# Editing a minibinder against a bacterial carrier domain-containing protein

Target, a bacterial carrier domain-containing protein: MTLEQKIALLAETIETDSKNLILARSLDSLDEWDSLALISLIGMFSKSFGRNIPVETLKEFKTVQDIVNEMHE

Starting minibinder: SKTLMEILVDVYRKVKKEKLTEKEFRAALREALKDVDLTSDGEKAAAVFLTVILDNGVGISEKDLKDGFVKLAREKGLDDKAKEFLEAFN

Structure prediction before any mutation:
């Protein structure tokens, strides 16, 4: 999966425009970064990558890059 | 005060009653959860709920939602949440 494909999937998952998801972007600066976003990420990692990432780990993420780094099988 | 499972069932009943689109469903879920303090297992259970509905479409029957939730929740070790979810329909 290419970087562009990962960004498109993430944008769909948390319901934001992909142009808001530059890798250095702080997650705390995204209005869409809320409880629903975390819930949606849990579902996306399980379904698309077969990964059950602990919520505590997801909550420690600071940037878009942190999420993208985990988007692998 | 409502439990998380009762909140999720209420969202589903709104989707059914008002024939909400997927976008409207996500907005209703966001609003229902905005002031809820979720435990780790609560977040996982909400993820199961969301996944089952998005995979089957917002028109999913109550029976298919219950069956899908129980199956996926058990796969993730959330047997107690599966029981609570079924009970919230009562």
């Amino acid at each position: 999966m290419t970087l562009e494909q990962k960004i498109a999937l993430l944008a769909e998952t948390i319901e934001t425009d992909s142009k808001n998801l530059i890798l250095a972007r702080s997650l705390d600066s995204l209005d869409e970064w809320d409880s629903l976003a975390l819930i949606s990420l849990i579902g996306m990692f399980s379904k698309s990558f077969g990964r059950n990432i602990p919520v505590e780990t997801l909550k420690e993420f600071k940037t878009v890059q942190d999420i993208v780094n985990e988007m692998h099988e | 005060s409502k439990t998380l499972m009762e909140i999720l069932v209420d969202v589903y009943r709104k989707v059914k009653k008002e024939k909400l689109t997927e976008k409207e469903f996500r907005a209703a879920l966001r609003e229902a959860l905005k002031d809820v303090d979720l435990t780790s297992d609560g977040e996982k259970a909400a993820a199961v709920f969301l996944t089952v509905i998005l995979d089957n479409g917002v028109g999913i029957s109550e029976k298919d939602l219950k069956d899908g939730f129980v199956k996926l929740a058990r796969e993730k070790g959330l047997d107690d949440k599966a029981k609570e979810f079924l009970e919230a329909f009562n």

All structures and binding outcomes here come from computation, and none has been measured experimentally.

## Design 1: Ser40Arg + Ala46Gly + Lys76Glu

Ser40Arg + Ala46Gly + Lys76Glu is predicted to diminish binding sharply. On binder helix 3, Arg40 gains packing on target Val55 and a salt bridge to Glu56, but Gly46 lacks the methyl group that rested on target Ile39. On helix 4, Glu76 gives up the lysine's hydrogen bonds to target Ser46 and Asn52. Binder Asp55 also stops packing against target Lys47. These losses probably outweigh the new salt bridge, and the starting sequence remains the working design.

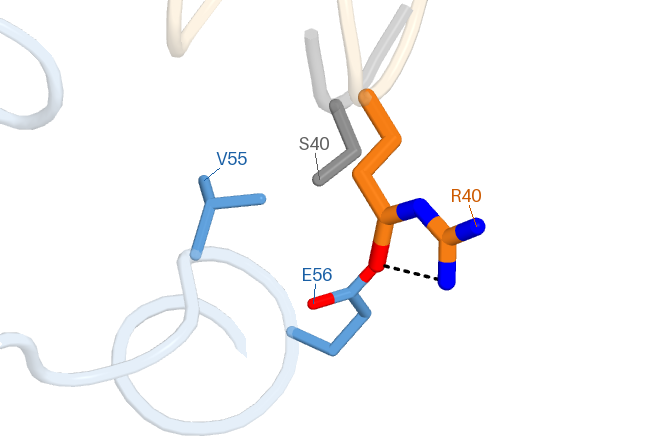
Ser40Arg beside target Val55 and Glu56, with the old side chain gray, the new one orange and target residues blue. Each close-up shows one of several predicted models, with close polar atoms joined by dashes; only those that persist from model to model count as bonds in the text.

## Design 2: Leu29Val

With Leu29Val, predicted affinity falls steeply. Leu29, on binder helix 2, lies against target Leu36, whereas valine only grazes it. Both side chains are hydrophobic, so leucine's length or shape may be what suits this spot. Leu29 stays.

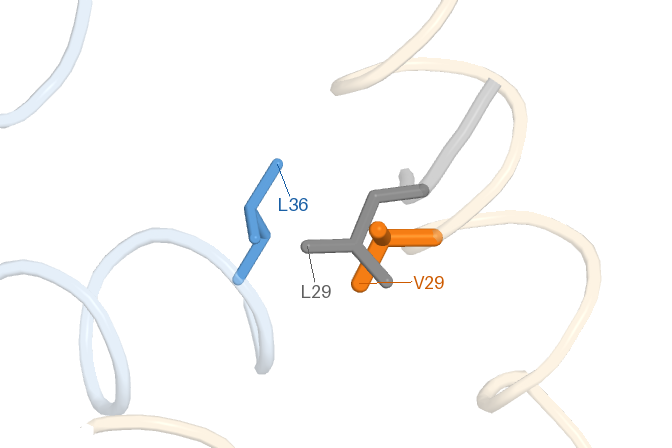
Leu29Val next to target Leu36.

## Design 3: Leu29Val + Arg30Leu + Leu50Asn

Predicted binding is greatly reduced by Leu29Val + Arg30Leu + Leu50Asn, and the complex cannot be modelled reliably. In the working design, Arg30 on helix 2 forms salt bridges with target Glu15 and Asp34, which leucine cannot do. Leu50 on helix 3 covers target Ile39 and Ser40, a role that polar asparagine seems less suited to. Since Leu29Val is costly alone, the effect of the other edits is unknown. None is kept.

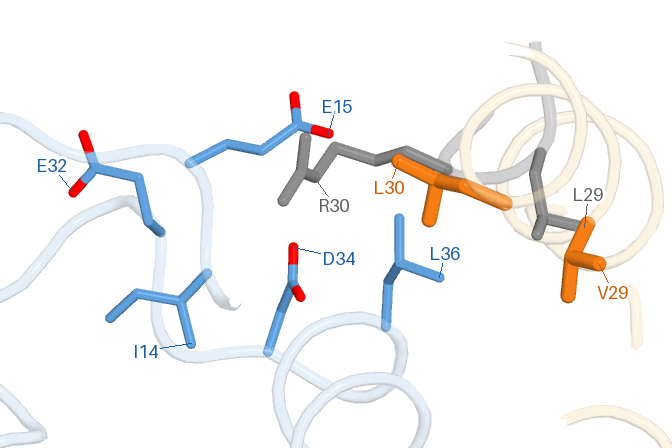
Arg30Leu and Leu29Val with target Ile14, Glu15, Glu32, Asp34 and Leu36.

## Design 4: Ala47Glu

Ala47Glu brings a large fall in predicted affinity. Ala47, on helix 3, sits against target Ile39 and Ile42. Glutamate still touches both and also reaches Gly43, but binder Asp55 loses its packing and salt bridge with target Lys47, and Leu50 leaves target Ser40. A longer, charged side chain probably fits this hydrophobic spot poorly and disturbs its neighbours. Alanine is retained.

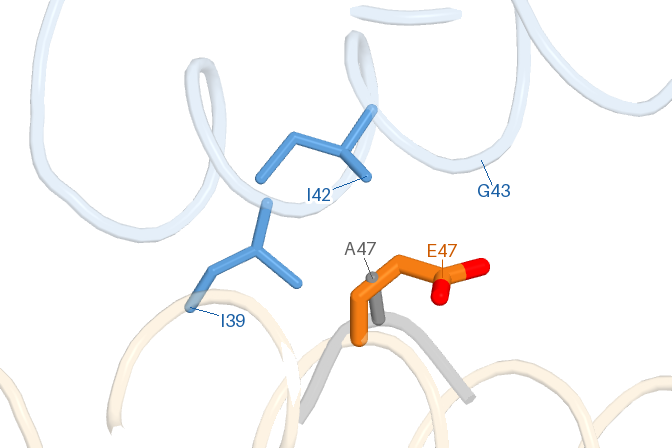
Ala47Glu with target Ile39, Ile42 and Gly43.

## Design 5: Arg30Trp + Leu38Glu + Glu43Arg

For Arg30Trp + Leu38Glu + Glu43Arg, predicted binding is much reduced, and the binder's placement becomes uncertain. Tryptophan cannot reproduce Arg30's salt bridges. Binder Leu38, a loop residue, was only brushing target Ile39. Glu43 on helix 3 packed on target Val55 and paired with Lys59, which arginine would be expected to repel. Either lost charge pairing could matter, and the set is dropped.

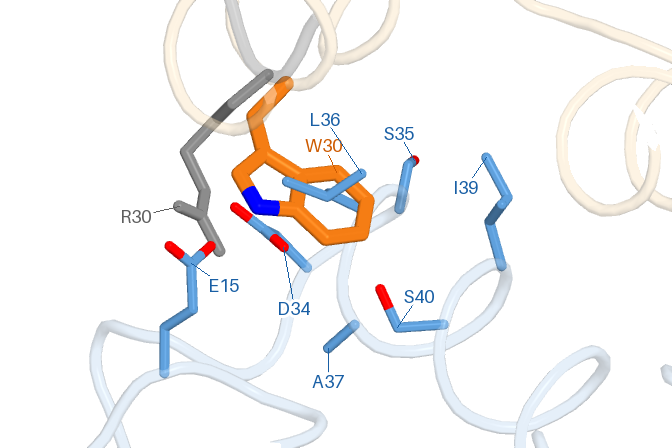
Arg30Trp, laid onto the earlier design's pose, near target Glu15, Asp34 and Leu36.

## Design 6: Glu22Ala + Glu62Gln + Lys66Ile

Glu22Ala + Glu62Gln + Lys66Ile is predicted to boost binding. Neither position 22 on helix 2 nor positions 62 and 66 on helix 4 contact the target consistently, before or after. Elsewhere, binder Arg26 gains a hydrogen bond to the backbone of target Thr13, and Lys44 settles against target Val55. The effect appears indirect, perhaps through the binder's charge or helix packing, and cannot be assigned to one edit. This becomes the working design.

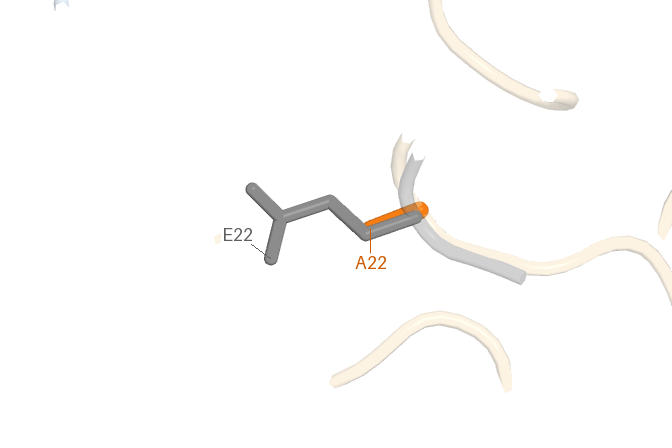
Glu22Ala, with no target residue close enough to be drawn.

## Design 7: Arg26Gln + Glu43Pro + Leu50Thr

Predicted affinity falls heavily with Arg26Gln + Glu43Pro + Leu50Thr, which yields no dependable model of the complex. Arg26 on helix 2 had a salt bridge to target Glu15 and hydrogen bonds to Thr13 and Ser40, and neutral glutamine cannot supply the charge. Proline removes the partner of target Lys59 and may distort helix 3, while threonine has less reach than Leu50. All are plausible causes, and none of the edits is adopted.

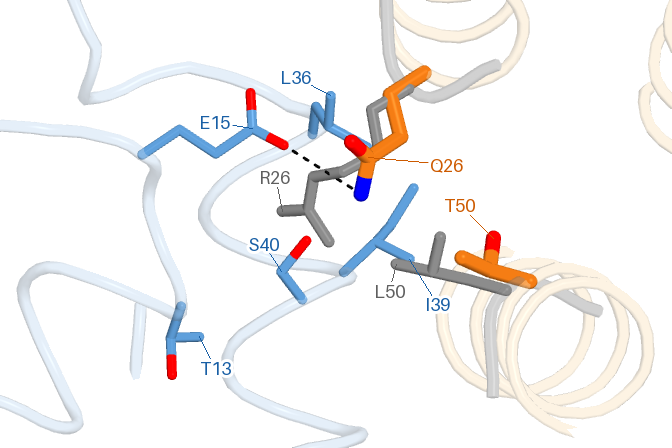
Arg26Gln and Leu50Thr with target Thr13, Glu15, Leu36, Ile39 and Ser40.

## Design 8: Arg30Lys + Ser40Trp + Ala46Lys

Arg30Lys + Ser40Trp + Ala46Lys is predicted to diminish binding severely, leaving the bound arrangement in doubt. Lysine keeps Arg30's charge but lacks its broad hydrogen-bonding group. Bulky tryptophan replaces a serine that hydrogen-bonds to target Glu56, and Lys46 brings length and charge to where alanine met target Ile39. Crowding is one possible explanation. The working design stays as it is.

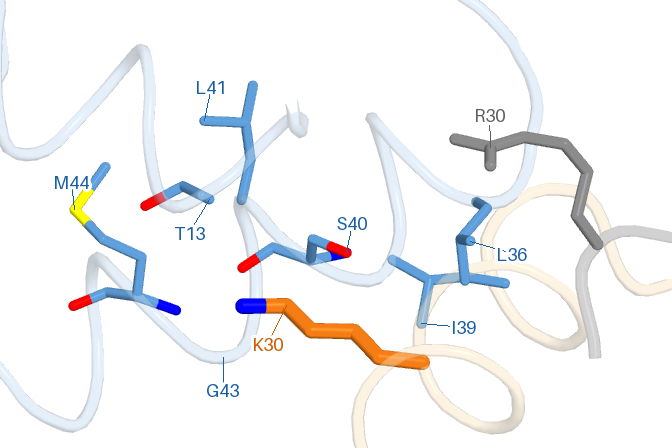
Arg30Lys, laid onto the earlier design's pose, with target residues including Thr13, Leu36, Ile39 and Ser40.

## Design 9: Glu43Asp + Lys44Arg + Leu50Met

Predicted binding is reduced with Glu43Asp + Lys44Arg + Leu50Met, all on helix 3. The shorter Asp43 packs on target Ile42 and Val55 but no longer pairs with Lys59, which binder Asp37 picks up. Arg44 loses the lysine's contact with Val55, and Met50 meets target Leu36 instead of Ser40.

Binder Leu38 gains packing on target Ile39 as Ala47 loses it, while the Arg26 bond to target Thr13 and the Arg30 salt bridge to target Glu15 disappear. The rearrangement seems to cost more than it returns, and the edits are set aside.

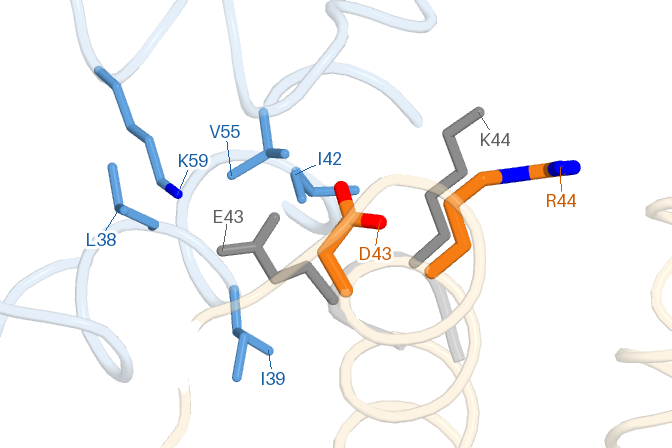
Glu43Asp and Lys44Arg with target Leu38, Ile39, Ile42, Val55 and Lys59.

## Design 10: Ala46Glu + Asp55Val + Lys76Gly

With Ala46Glu + Asp55Val + Lys76Gly, predicted affinity falls a long way, and no trustworthy binding mode emerges. Glu46 puts a charge where alanine touched hydrophobic target Ile39. Valine cannot form the salt bridge from Asp55, on helix 3, to target Lys47, and glycine has no side chain to reach target Ser46 and Asn52. Any of these could be responsible, so the loss cannot be apportioned. The edits are discarded.

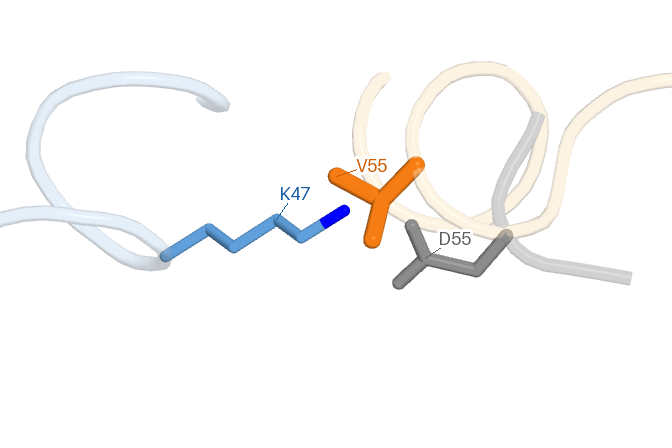
Asp55Val, laid onto the earlier design's pose, beside target Lys47.

## Design 11: Met5Ala + Leu50Lys + Asn56Phe

Met5Ala + Leu50Lys + Asn56Phe greatly reduces predicted binding, and the modelled complex is unreliable. Met5 on helix 1 and Asn56 on helix 3 had no lasting target contacts. Leu50 lay against target Ser40, near Leu36 and Ile39, where a charged lysine may be unwelcome. The other edits could also disturb the binder's own fold. None carries forward.

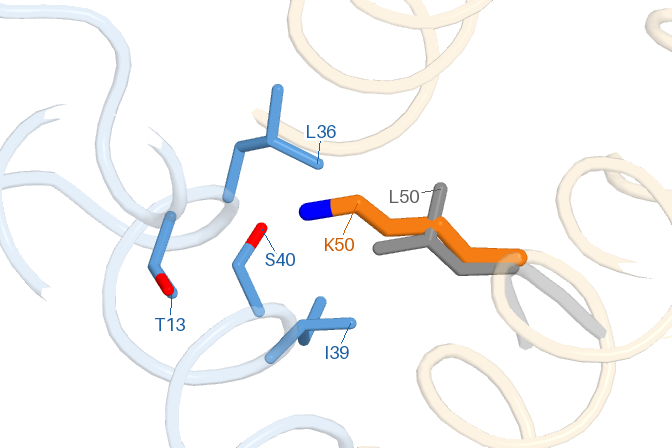
Leu50Lys, laid onto the earlier design's pose, with target Thr13, Leu36, Ile39 and Ser40.

## Design 12: Glu43Asp + Lys44Pro + Lys76Arg

Predicted affinity falls sharply for Glu43Asp + Lys44Pro + Lys76Arg. Asp43 again packs on target Ile42 and Val55, now with a hydrogen bond to the Val55 backbone, and cedes Lys59 to binder Asp37. Pro44 loses Val55, and Arg76 holds target Ser46 but not Asn52. Binder Leu38 gains target Ser35 and Ile39.

As in design 9, Arg26 loses its bond to target Thr13 and Arg30 its salt bridge to target Glu15. The shared Asp43 may drive that shift, with proline adding helix strain, but neither is tested alone. The set is not kept.

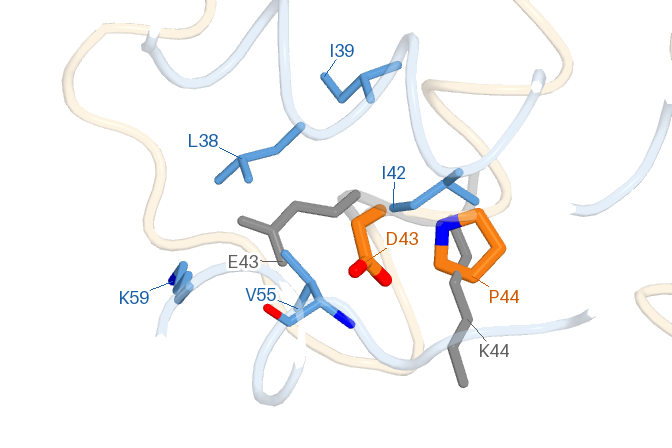
Glu43Asp and Lys44Pro with target Leu38, Ile39, Ile42, Val55 and Lys59.

## Design 13: Leu29Val

Made on the current working design, Leu29Val is again predicted to diminish binding substantially. This time valine does pack on target Leu36, and the contact lost is between binder Lys44 and target Val55. The contacts do not readily explain so large a drop. Valine's weaker preference for helices could contribute in both backgrounds. Leucine remains.

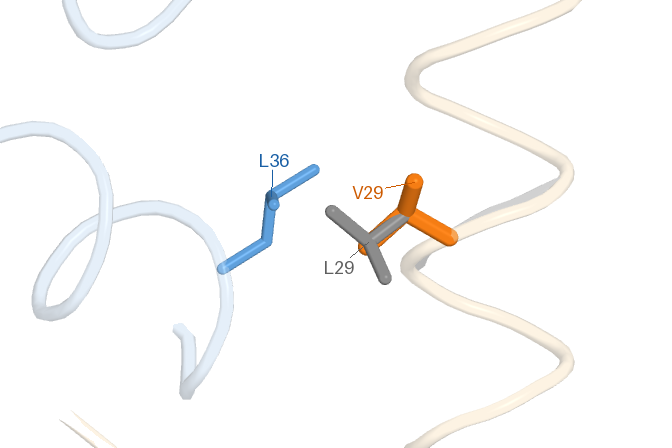
Leu29Val beside target Leu36.

## Design 14: Ala46Phe

Predicted binding is far lower with Ala46Phe, and the binder has no convincing position on the target. Alanine's methyl group rested on target Ile39. Phenylalanine is also hydrophobic, so its bulk is the likelier problem where helix 3 approaches the target closely. The edit is dropped.

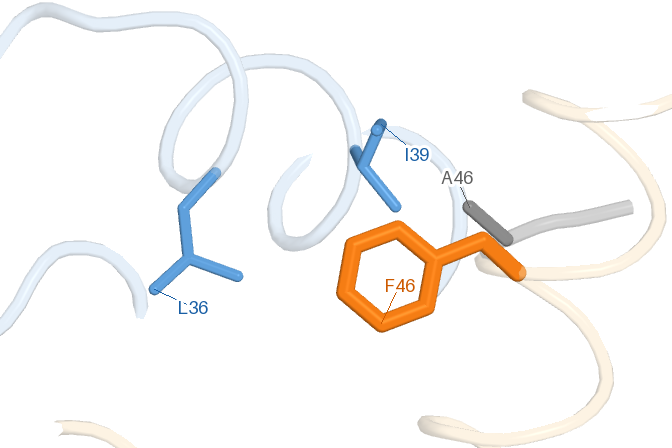
Ala46Phe with target Leu36 and Ile39.

## Design 15: Glu43Tyr

With Glu43Tyr, predicted affinity rises sharply. Glutamate offered a salt bridge to target Lys59. Tyrosine gives that up but packs against target Ser35, Leu38, Ile39, Ile42, Val55 and Lys59, and hydrogen-bonds to Ser35. Binder Lys44 loses its contact with Val55. The ring appears to fill a largely hydrophobic patch that glutamate left underused, with the hydroxyl finding a polar partner at its edge. Tyr43 joins the working design.

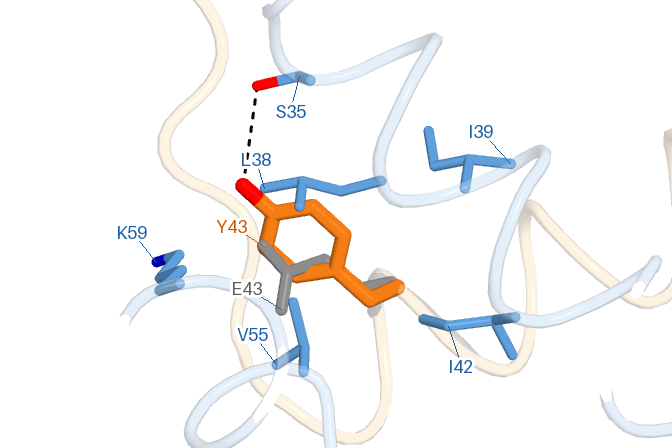
Glu43Tyr among target Ser35, Leu38, Ile39, Ile42, Val55 and Lys59.

## Design 16: Ser40Asn + Lys81Asp + Leu86Glu

Predicted binding is essentially unchanged by Ser40Asn + Lys81Asp + Leu86Glu. Asn40 trades the serine's hydrogen bond to target Glu56 for packing on Val55 and Glu56. Positions 81 and 86, on helix 5, make no steady target contact with either set of residues. The trade may be roughly even, though opposing effects could be hidden. The working design does not change.

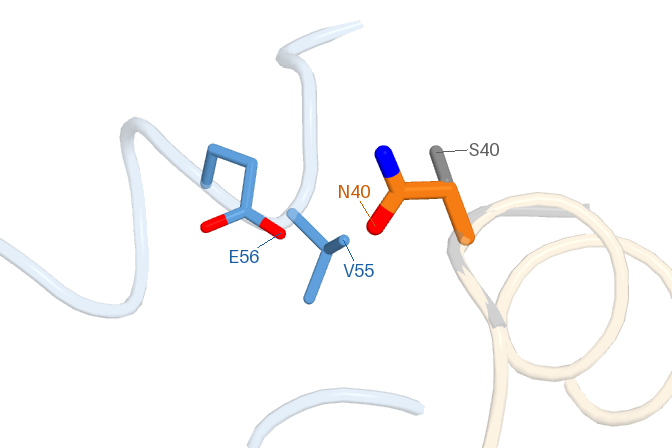
Ser40Asn beside target Val55 and Glu56.

## Design 17: Ala46Phe

Ala46Phe, now alongside Tyr43, causes another large fall in predicted affinity. Here the ring does pack on target Ile39, and binder Leu33 gains contacts with target Leu36 and Ile39. However, Ala47 and Leu50 both lose Ile39, and Arg30 stops packing on target Asp34. Phenylalanine seems to fit only by displacing its neighbours, so Ala46 stays.

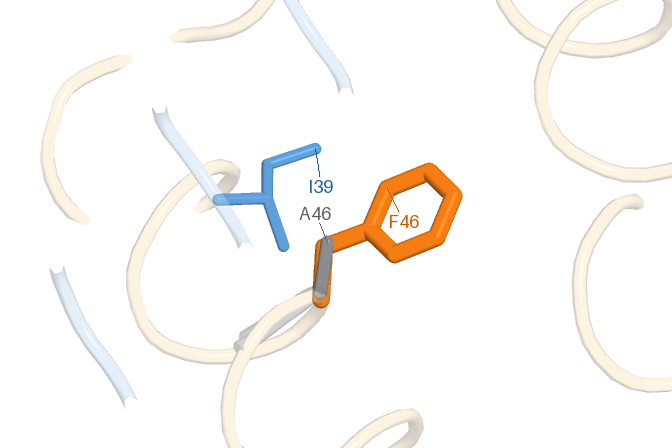
Ala46Phe against target Ile39.

## The final design

Design 15 is the best overall, carrying Glu22Ala + Glu43Tyr + Glu62Gln + Lys66Ile. Its predicted binding is greatly improved over the start, and its interface is modelled with confidence.

Final sequence: SKTLMEILVDVYRKVKKEKLTAKEFRAALREALKDVDLTSDGYKAAAVFLTVILDNGVGISQKDLIDGFVKLAREKGLDDKAKEFLEAFN

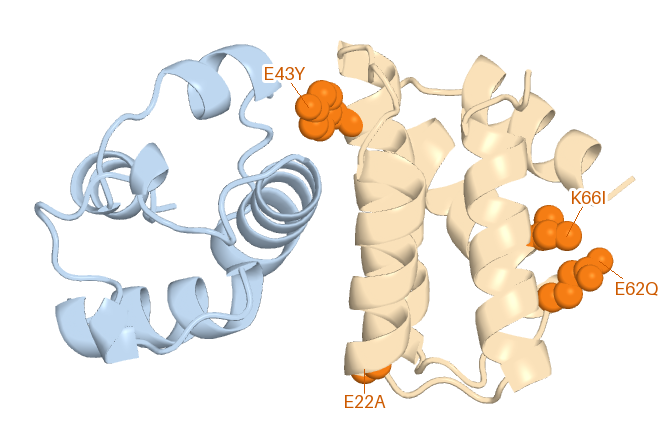
The whole final complex, with the target pale blue, the binder pale orange and side chains that differ from the start as orange spheres.

## What this target wants from a binder

The predictions favor close hydrophobic packing around target Leu36, Ile39 and Ile42, with side chains sized to each spot. Binder position 43 has room for tyrosine, which extends the packing to target Leu38 and Val55 and hydrogen-bonds to Ser35. Positions 46 and 47 are best served by alanine among the residues tried. Leu29 fits against target Leu36, and Leu50 covers Ile39 and Ser40.

Around this centre, the favored design has complementary polar groups: Arg26 and Arg30 facing target Glu15, Arg30 also reaching Asp34, Asp55 pairing with target Lys47, and Lys76 bonding to target Ser46 and Asn52. Binder position 40, near target Glu56, appears to accept serine or asparagine. Support for these residues and for Leu50 is less direct, because they were changed only in combinations. Ala22, Gln62 and Ile66 are favored as a group, despite making no steady contact.

The predictions argue most clearly against valine at 29, phenylalanine at 46 and glutamate at 47. Designs that put proline in helix 3 or remove the flanking charge pairs also mostly fare poorly, the exception being Glu43's salt bridge, which is worth trading for tyrosine's packing. New contacts are a poor bargain in these models when they displace the neighbouring ones.